Changing a Minibinder Against a Chloroflexota Histidine Kinase, One Round at a Time

The target is a histidine kinase from Chloroflexota, and the sequence shown may be one domain of it.

Target sequence: MKELSLHILDIAENSVAAAASKVTIEVREDLVSDRLRIRISDNGKGIAPEKINQILDPFTTSRTTRKVGLGIPLLKAAAEICDGFLTIESIIGKGTNLIVEFRHSHIDRMPMGDLTSTILQLVISYPNINWIFIYSMNEKEFIFNDQLLKKELEGISLSEPPVLSFIRQEIESGYLSIQTPAENQKNTLKEEQKCQPSIV

Starting minibinder, the first parent sequence: SREQNLADQAKYRGLIVKYKAKIASLAAQEAETAALGSSGPNRRRGRELRAEREASERMLQLFYDLLEVYKRKTQ

A model of the two together, with the target as the first chain:
């Protein structure tokens, strides 16, 4: 596993398999407390309490999947190496909330990767789900919610090039507007930090 | 099909009209809020209205771009 964005994609697809109609993906970087927290929450069918321990067990999931070899047990171990944790809270019929946390500056923490492409892929692959992406750094927050966009475009393919470009630009510009200058110092774009709601 | 493309064009024209009206309404509300003074609540409302107007302008441009795609499909 090379990037956290691939783990986010894999976990979000579990929410799809749980028949969720709404999935929230939150990435919080707190540079003051030196924590990176990722939360994935859905309103799907939920997980029975006795199955939660099975899901966290590395012998249950890592040997049977043909996907990229991603799994919740591997992510949990990666978080624990980085002074973090992974928890799952779930209620049958109500949904699931997964939280994973890392020490942000830990030398062994894998990079975030391409969050923009990950969210875009989920939105276009599963258009019948309301995708909400929340990114925050310290006191600043950006929210992308695809509900309005999909309501206005009902009956139109989200794969049309103008739509793809619009979604990508909304997510990327919002994400970059929240990052600190130190995180963006090699970029050619300079913007004042501002909080803007995203129309979607 | 040509019929479906023309229906899609009509949808985008409708959305363009709707969003032009929405943008004009938001601009008027921004002006009203500015006229009420610079109190903290008024400034916050003005910023929220401006943000919604600017986001609506980006949606309007998307609808123009989509209309052009569908016009080319019927030519």
């Amino acid at each position: 596993m090379k990037e956290l964005s691939l783990h986010i994609l894999d976990i979000a697809e579990n929410s799809v398999a749980a028949a969720a109609s709404k999935v929230t993906i939150e990435v919080r970087e707190d540079l003051v407390s030196d924590r990176l927290r990722i939360r994935i929450s859905d309103n799907g069918k939920g997980i029975a309490p006795e199955k939660i321990n099975q899901i966290l067990d590395p012998f249950t999931t890592s040997r049977t999947t043909r996907k990229v070899g991603l799994g919740i047990p591997l992510l949990k171990a990666a978080a624990e190496i980085c002074d973090g944790f992974l928890t799952i809270e779930s209620i049958i019929g109500k949904g699931t909330n997964l939280i994973v946390e890392f020490r942000h500056s830990h030398i062994d923490r894998m990079p975030m990767g391409d969050l923009t492409s990950t969210i875009l892929q989920l939105v276009i692959s599963y258009p019948n789900i309301n995708w909400i992406f929340i990114y925050s750094m310290n006191e600043k927050e950006f929210i992308f919610n695809d509900q309005l966009l999909k309501k206005e475009l009902e009956g139109i393919s989200l794969s049309e090039p103008p739509v793809l470009s619009f979604i990508r630009q909304e997510i990327e510009s919002g994400y970059l507007s929240i990052q600190t200058p130190a995180e963006n110092q090699k970029n050619t774009l300079k913007e004042e930090q501002k909080c803007q709601p995203s129309i979607v | 099909s040509r019929e479906q493309n023309l229906a899609d064009q009509a949808k985008y024209r409708g959305l363009i009209v709707k969003y032009k009206a929405k943008i004009a309404s938001l601009a008027a509300q921004e002006a009203e809020t500015a006229a009420l003074g610079s109190s903290g609540p008024n400034r916050r409302r003005g910023r929220e209205l401006r943000a919604e107007r600017e986001a609506s302008e980006r949606m309007l441009q998307l609808f123009y771009d989509l209309l052009e795609v569908y016009k080319r499909k019927t030519q």

The structures and binding outcomes described here are all computational estimates drawn from predicted interfaces; nothing has been measured in a laboratory.

1. Problem: Asp65 sits in helix 2 of the binder. What does one extra methylene do there, with the negative charge kept, in Asp65Glu? Solution: Predicted affinity is essentially unchanged, and the parent sequence stays as it is. Asp65 rests against the target's Pro162, and Glu65 does the same. The likely reason is that the two side chains are so alike: same charge, slightly different length.

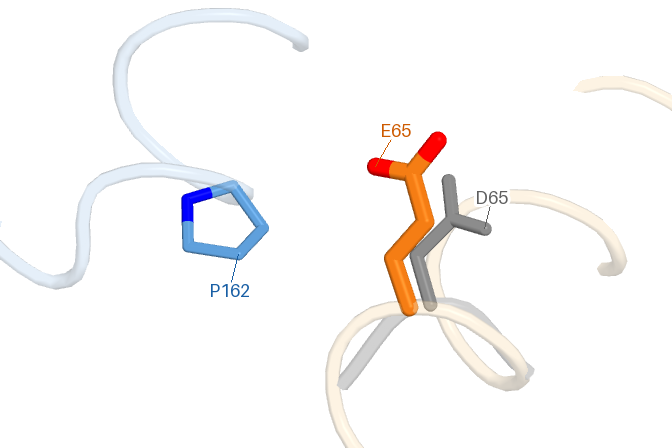
Close-up of Asp65Glu, with the old side chain gray, the new one orange and the target's Pro162 blue. Only one of the repeated predictions is pictured each time, with dashes for its possible hydrogen bonds; some don't hold up in repeat predictions, and the text doesn't count them.

2. Problem: Can the binder take a charge reversal in helix 1, Lys18Glu, together with Glu52Asp and Tyr70Phe in helix 2? Solution: The predicted effect is neutral, so none of the three is kept. Lys18 forms a salt bridge with the target's Glu152, whereas Glu18 places a second negative charge near it. Tyr70 gives up its hydrogen bond to the target's Glu160, and Phe70 lies against Ile156 instead. Position 52 has little contact either way. Meanwhile the binder's Lys11 and Tyr12 gain hydrogen bonds to the backbone of Glu152, which may offset the losses.

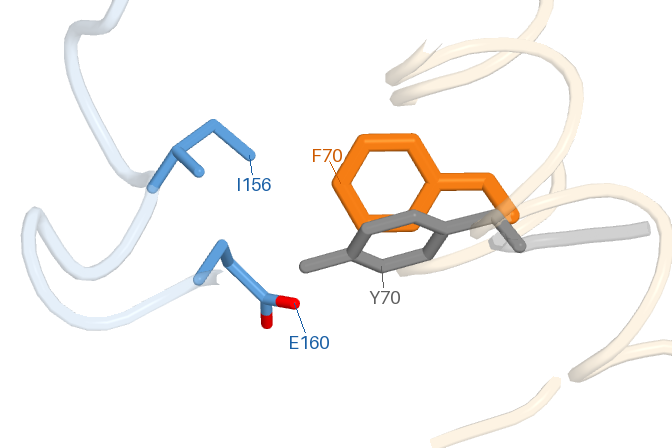
Close-up of Tyr70Phe, with the target's Ile156 and Glu160.

3. Problem: How does the second half of helix 2 respond to three changes at once, Leu62Trp, Val69Leu and Tyr70His? Solution: The modelled interaction gets much weaker, and the parent sequence stands. Leu62 nestles among the target's Pro162, Val163 and Phe166, Val69 touches Pro162, and Tyr70 hydrogen-bonds to Glu160. With the changes, the model no longer settles on a docked arrangement it can trust, so the new contacts cannot be read. Trp62 is much bulkier than leucine and may not fit, but the three changes were never separated.

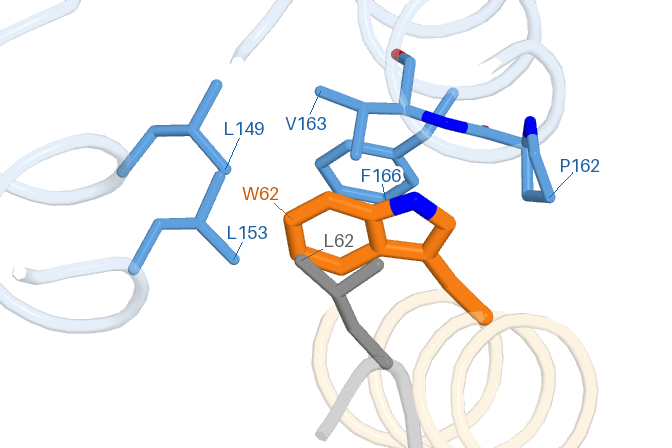
Close-up of Leu62Trp, with the target's Leu149, Leu153, Pro162, Val163 and Phe166.

4. Problem: Near the start of helix 1, what follows when an acid becomes an aromatic ring, in Asp8His? Solution: Predicted affinity is higher, and His8 joins the parent sequence. Asp8 has no lasting contact with the target, while His8 lies against Ile156. An aromatic ring is probably better company for that greasy side chain than a carboxylate is. The binder's Lys11 also gains a hydrogen bond to the backbone of the target's Glu152.

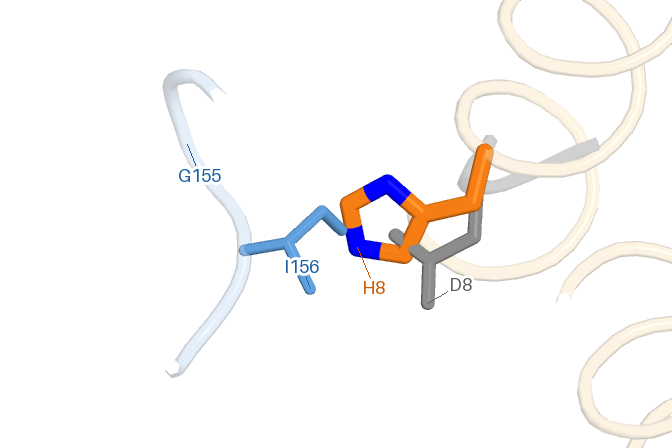
Close-up of Asp8His, with the target's Gly155 and Ile156.

5. Problem: What if helix 2 takes on two aromatic residues and a polar one, through Arg58Phe, Met59Trp and Val69Asn? Solution: The predicted effect is strongly negative, and all three are dropped. In the parent sequence, Arg58 pairs with the target's Glu170 in a salt bridge, Met59 touches Leu149, Glu152 and Phe166, and Val69 meets Pro162. The changed binder has no reliably modelled position. Phe58 cannot replace the lost positive charge, which may contribute, though the round cannot say which change matters most.

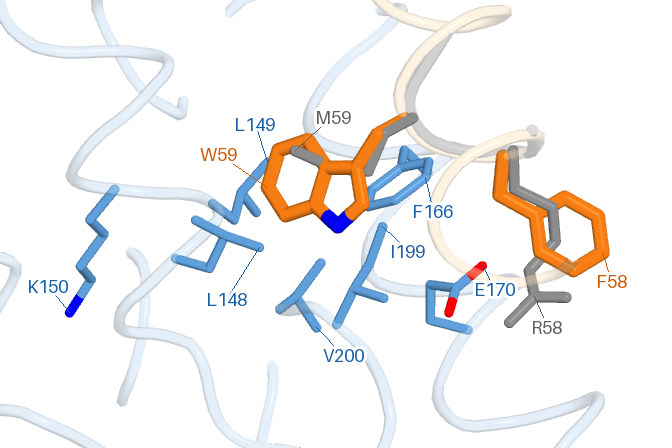
Close-up of Arg58Phe and Met59Trp, the variant laid onto the earlier design's pose, with the target's Leu148, Leu149, Lys150, Phe166, Glu170, Ile199 and Val200.

6. Problem: Does the hydroxyl of Tyr64, in helix 2, matter to binding? Tyr64Phe removes it and leaves the ring. Solution: The modelled interaction holds steady, and the parent sequence does not change. Neither Tyr64 nor Phe64 has a stable contact with the target, so it is unsurprising that losing one hydroxyl makes little difference.

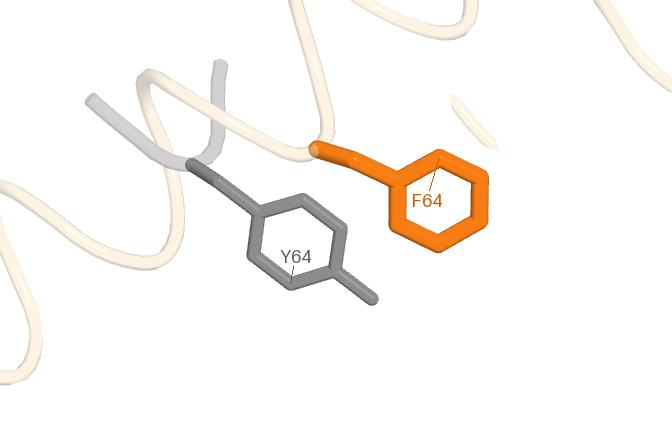
Close-up of Tyr64Phe, where no target residue is close enough to be drawn.

7. Problem: What do three scattered changes do together: Asn5Asp and Leu36Met in helix 1, and Glu52Leu in helix 2? Solution: Predicted affinity barely moves, and none is carried forward. Positions 5 and 36 have no steady contact with the target before or after. Glu52 only grazes the target's Ile199, and Leu52 loses even that. With so little contact at stake, a flat result is plausible.

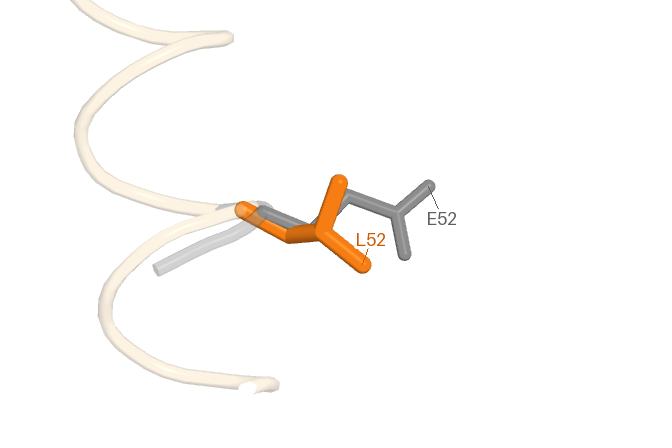
Close-up of Glu52Leu, where no target residue is close enough to be drawn.

8. Problem: Can a polar aromatic ring stand in for a flexible thioether in helix 2, as in Met59Tyr? Solution: The predicted effect is close to nil, and Met59 remains. Met59 touches the target's Leu149, Glu152 and Phe166. Tyr59 keeps Leu149 and Phe166, swaps Glu152 for Leu148, and adds a hydrogen bond to the backbone of Leu149. Both side chains can serve a largely hydrophobic patch, so the gains and losses may simply balance.

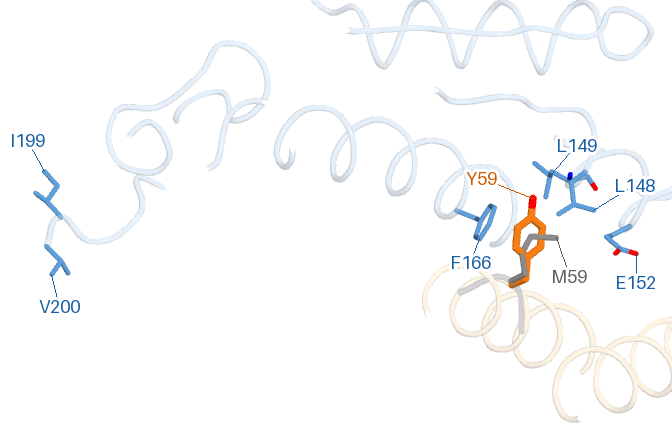
Close-up of Met59Tyr, with the target's Leu148, Leu149, Glu152, Phe166, Ile199 and Val200.

9. Problem: What happens when Tyr12Leu in helix 1 is combined with Glu52Leu and Ser56Thr in helix 2? Solution: The modelled interaction gets stronger, and all three changes enter the parent sequence. Tyr12 touches the target's Leu153 and Ile156; Leu12 keeps only Ile156. Leu52 and Thr56 each brush Val200. Elsewhere, the binder's Leu66 gains contact with Leu153 and Glu160, and Tyr70 with Glu160, while Lys11 loses a hydrogen bond to the backbone of Glu154. Smaller Leu12 may let neighbouring side chains sit closer, but the gain belongs to the set and not to any one member.

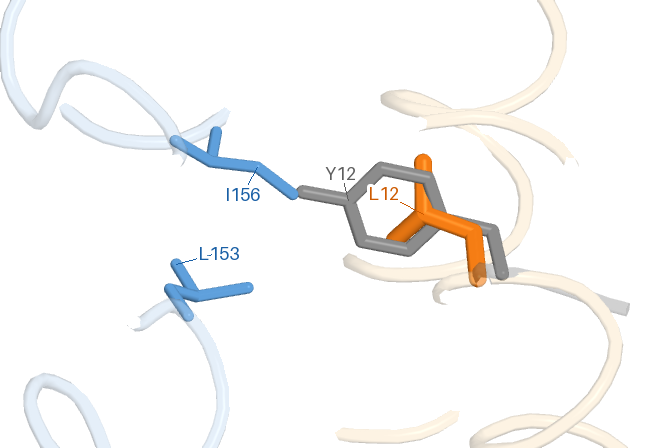
Close-up of Tyr12Leu, with the target's Leu153 and Ile156.

10. Problem: How does the binder fare with a reshaped aliphatic, a lost hydroxyl and a larger ring: Leu12Ile and Tyr19Phe in helix 1, and Leu62Phe in helix 2? Solution: Predicted affinity is far lower, and the parent sequence is kept. Ile12 still meets the target's Ile156. Phe62 keeps Pro162, Val163 and Phe166 and adds Leu149 and Leu153. Phe19, however, cannot make Tyr19's hydrogen bond to Glu152, and the binder's Arg58 loses its packing against Glu170. Those losses may contribute, but the contacts do not fully explain so large a drop.

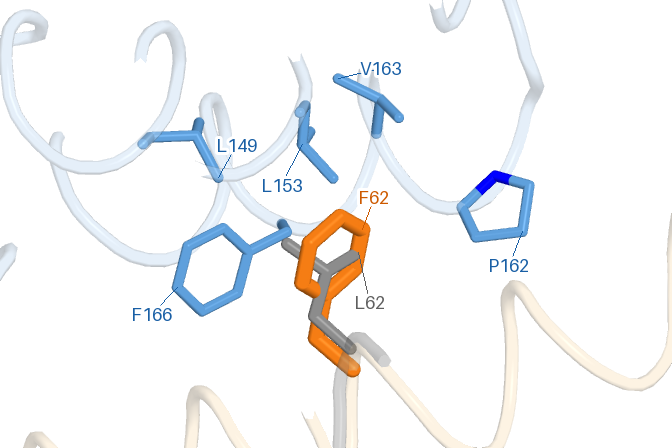
Close-up of Leu62Phe, with the target's Leu149, Leu153, Pro162, Val163 and Phe166.

11. Problem: Can helix 2 accept two new tyrosines and a buried-to-charged swap, in Arg47Tyr, Phe63Arg and Asp65Tyr? Solution: The predicted effect is heavily negative, and nothing is carried forward. Arg47 only skims the target's Leu189, Phe63 lies against Glu152 and Leu153, and Asp65 touches Pro162. After the changes the model offers no dependable placement. Arg63 trades a hydrophobic ring for a charge, a plausible source of trouble beside Leu153, but the round does not isolate it.

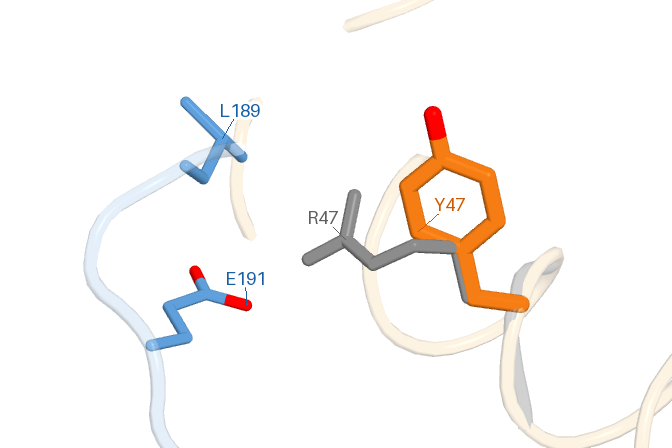
Close-up of Arg47Tyr, the variant laid onto the earlier design's pose, with the target's Leu189 and Glu191.

12. Problem: What does a single positive charge do in the second half of helix 2, in Leu66Lys? Solution: The modelled interaction becomes much weaker, and Leu66 stays. Leu66 touches the target's Leu153, Glu160, Pro162 and Val163. Lys66 forms a salt bridge with Glu160 and meets Ile156, but loses the other three, and the whole binder docks differently. The new ion pair apparently does not repay the lost hydrophobic contact. Here the change stands alone, so the drop can be assigned to it.

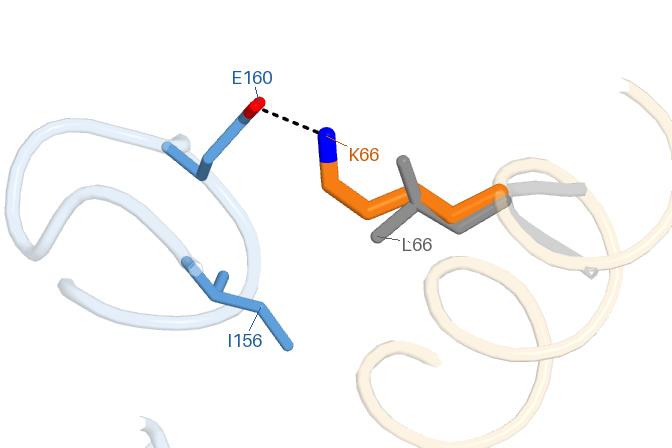
Close-up of Leu66Lys, the old binder laid onto the new pose, with the target's Ile156 and Glu160.

13. Problem: Does an aromatic residue suit position 66 when Leu66Tyr arrives with Arg44His and Ala55Phe, all in helix 2? Solution: Predicted affinity is lower, and the parent sequence stays put. Tyr66 keeps the target's Leu153, Glu160 and Val163, gains Ile156 and a hydrogen bond to the backbone of Ser157, but loses Pro162. Phe55 reaches Leu148 and Glu170, and position 44 has no steady contact. The binder's Tyr70 loses its hydrogen bond to Glu160. The bulkier side chains may disturb their neighbours, although no single change can be blamed.

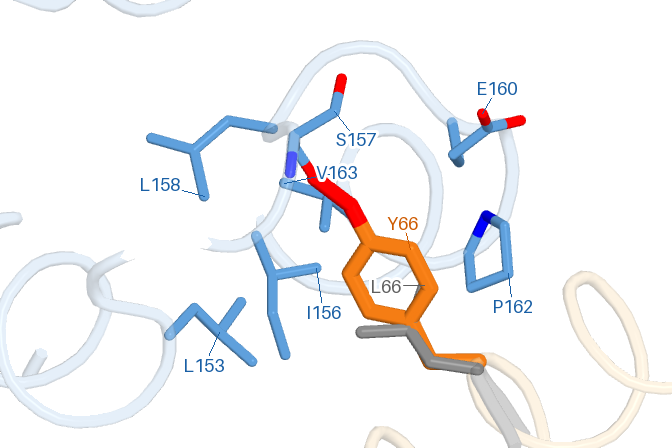
Close-up of Leu66Tyr, with the target's Leu153, Ile156, Ser157, Leu158, Glu160, Pro162 and Val163.

14. Problem: What if Lys11Phe in helix 1 is joined by Arg47Met and Leu62Gly in helix 2? Solution: The predicted effect is severely negative, and all three are left behind. Lys11 hydrogen-bonds to the backbone of the target's Glu152 and touches Leu153; Leu62 fills the space by Pro162, Val163 and Phe166; Arg47 is marginal. The changed binder has no convincing modelled pose. Phe11 cannot form the side-chain hydrogen bond and Gly62 has no side chain to pack, so either could plausibly hurt.

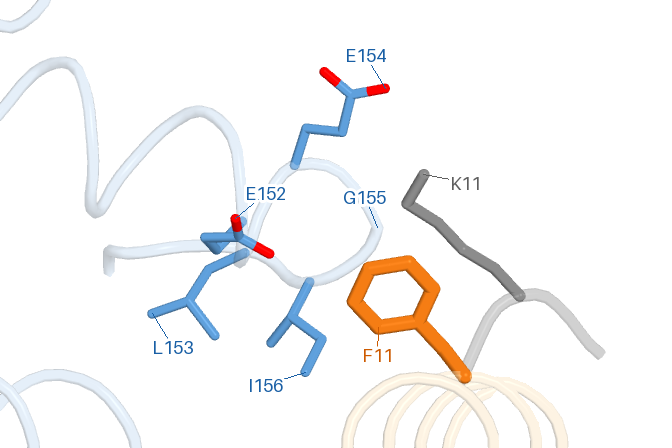
Close-up of Lys11Phe, with the target's Glu152, Leu153, Glu154, Gly155 and Ile156.

15. Problem: How does the interface respond to Lys22His in helix 1 with Leu66Phe and Tyr70Arg in helix 2? Solution: The modelled interaction is far weaker, and the parent sequence is retained. Phe66 keeps all of Leu66's target contacts and adds Ile156. Arg70 replaces Tyr70's hydrogen bond to the target's Glu160 with a salt bridge, but loses contact with Ile156. His22 drops a faint touch on Glu152. The binder's Leu12 also loses Ile156, and Lys11 its hydrogen bond to the backbone of Glu152. These losses may matter, yet the contacts alone do not account for the size of the fall.

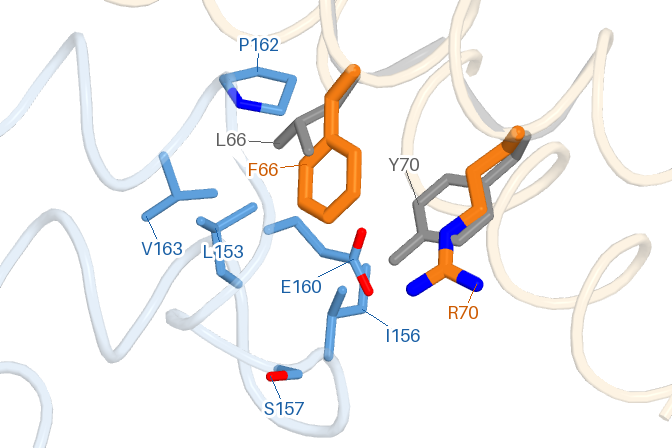
Close-up of Leu66Phe and Tyr70Arg, with the target's Leu153, Ile156, Ser157, Glu160, Pro162 and Val163.

The best design overall is the parent sequence from round 9, carrying Asp8His, Tyr12Leu, Glu52Leu and Ser56Thr. Its predicted affinity is far higher than that of the starting minibinder, and its interface is modelled with confidence.

Final sequence: SREQNLAHQAKLRGLIVKYKAKIASLAAQEAETAALGSSGPNRRRGRELRALREATERMLQLFYDLLEVYKRKTQ

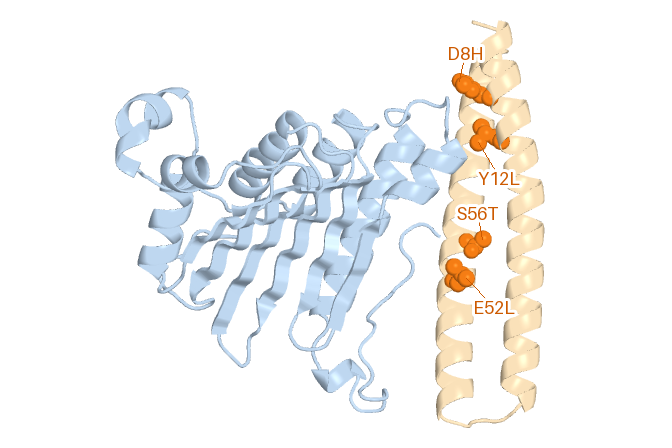
The whole final complex, with the target pale blue, the binder pale orange and the side chains that differ from the start shown as orange spheres.

What does this target want from a binder? The predictions favor a hydrophobic stripe on helix 2, where Met59, Leu62, Phe63, Leu66 and Val69 face the target's Leu149, Leu153, Pro162, Val163 and Phe166. Leucine at 66 has the clearest support: lysine alone is much worse, and tyrosine and phenylalanine both appear in losing sets. Leucine at 62 also looks best kept, since tryptophan, phenylalanine and glycine all came in sets that fell sharply, though never alone. Position 59 is more forgiving, as tyrosine matches methionine there.

Around the stripe, the target's acidic residues suit basic or hydrogen-bonding partners: Lys18 and Tyr19 at Glu152, Arg58 at Glu170, and Tyr70 and Lys73 at Glu160. The case is not uniform, because reversing the charge at 18 was neutral in a mixed set. On helix 1, His8 is favored by itself beside Ile156, while Leu12 is favored only as part of its set. What to avoid, on these predictions, is a charge in place of Leu66 and, more tentatively, several large changes at once along the helix 2 stripe.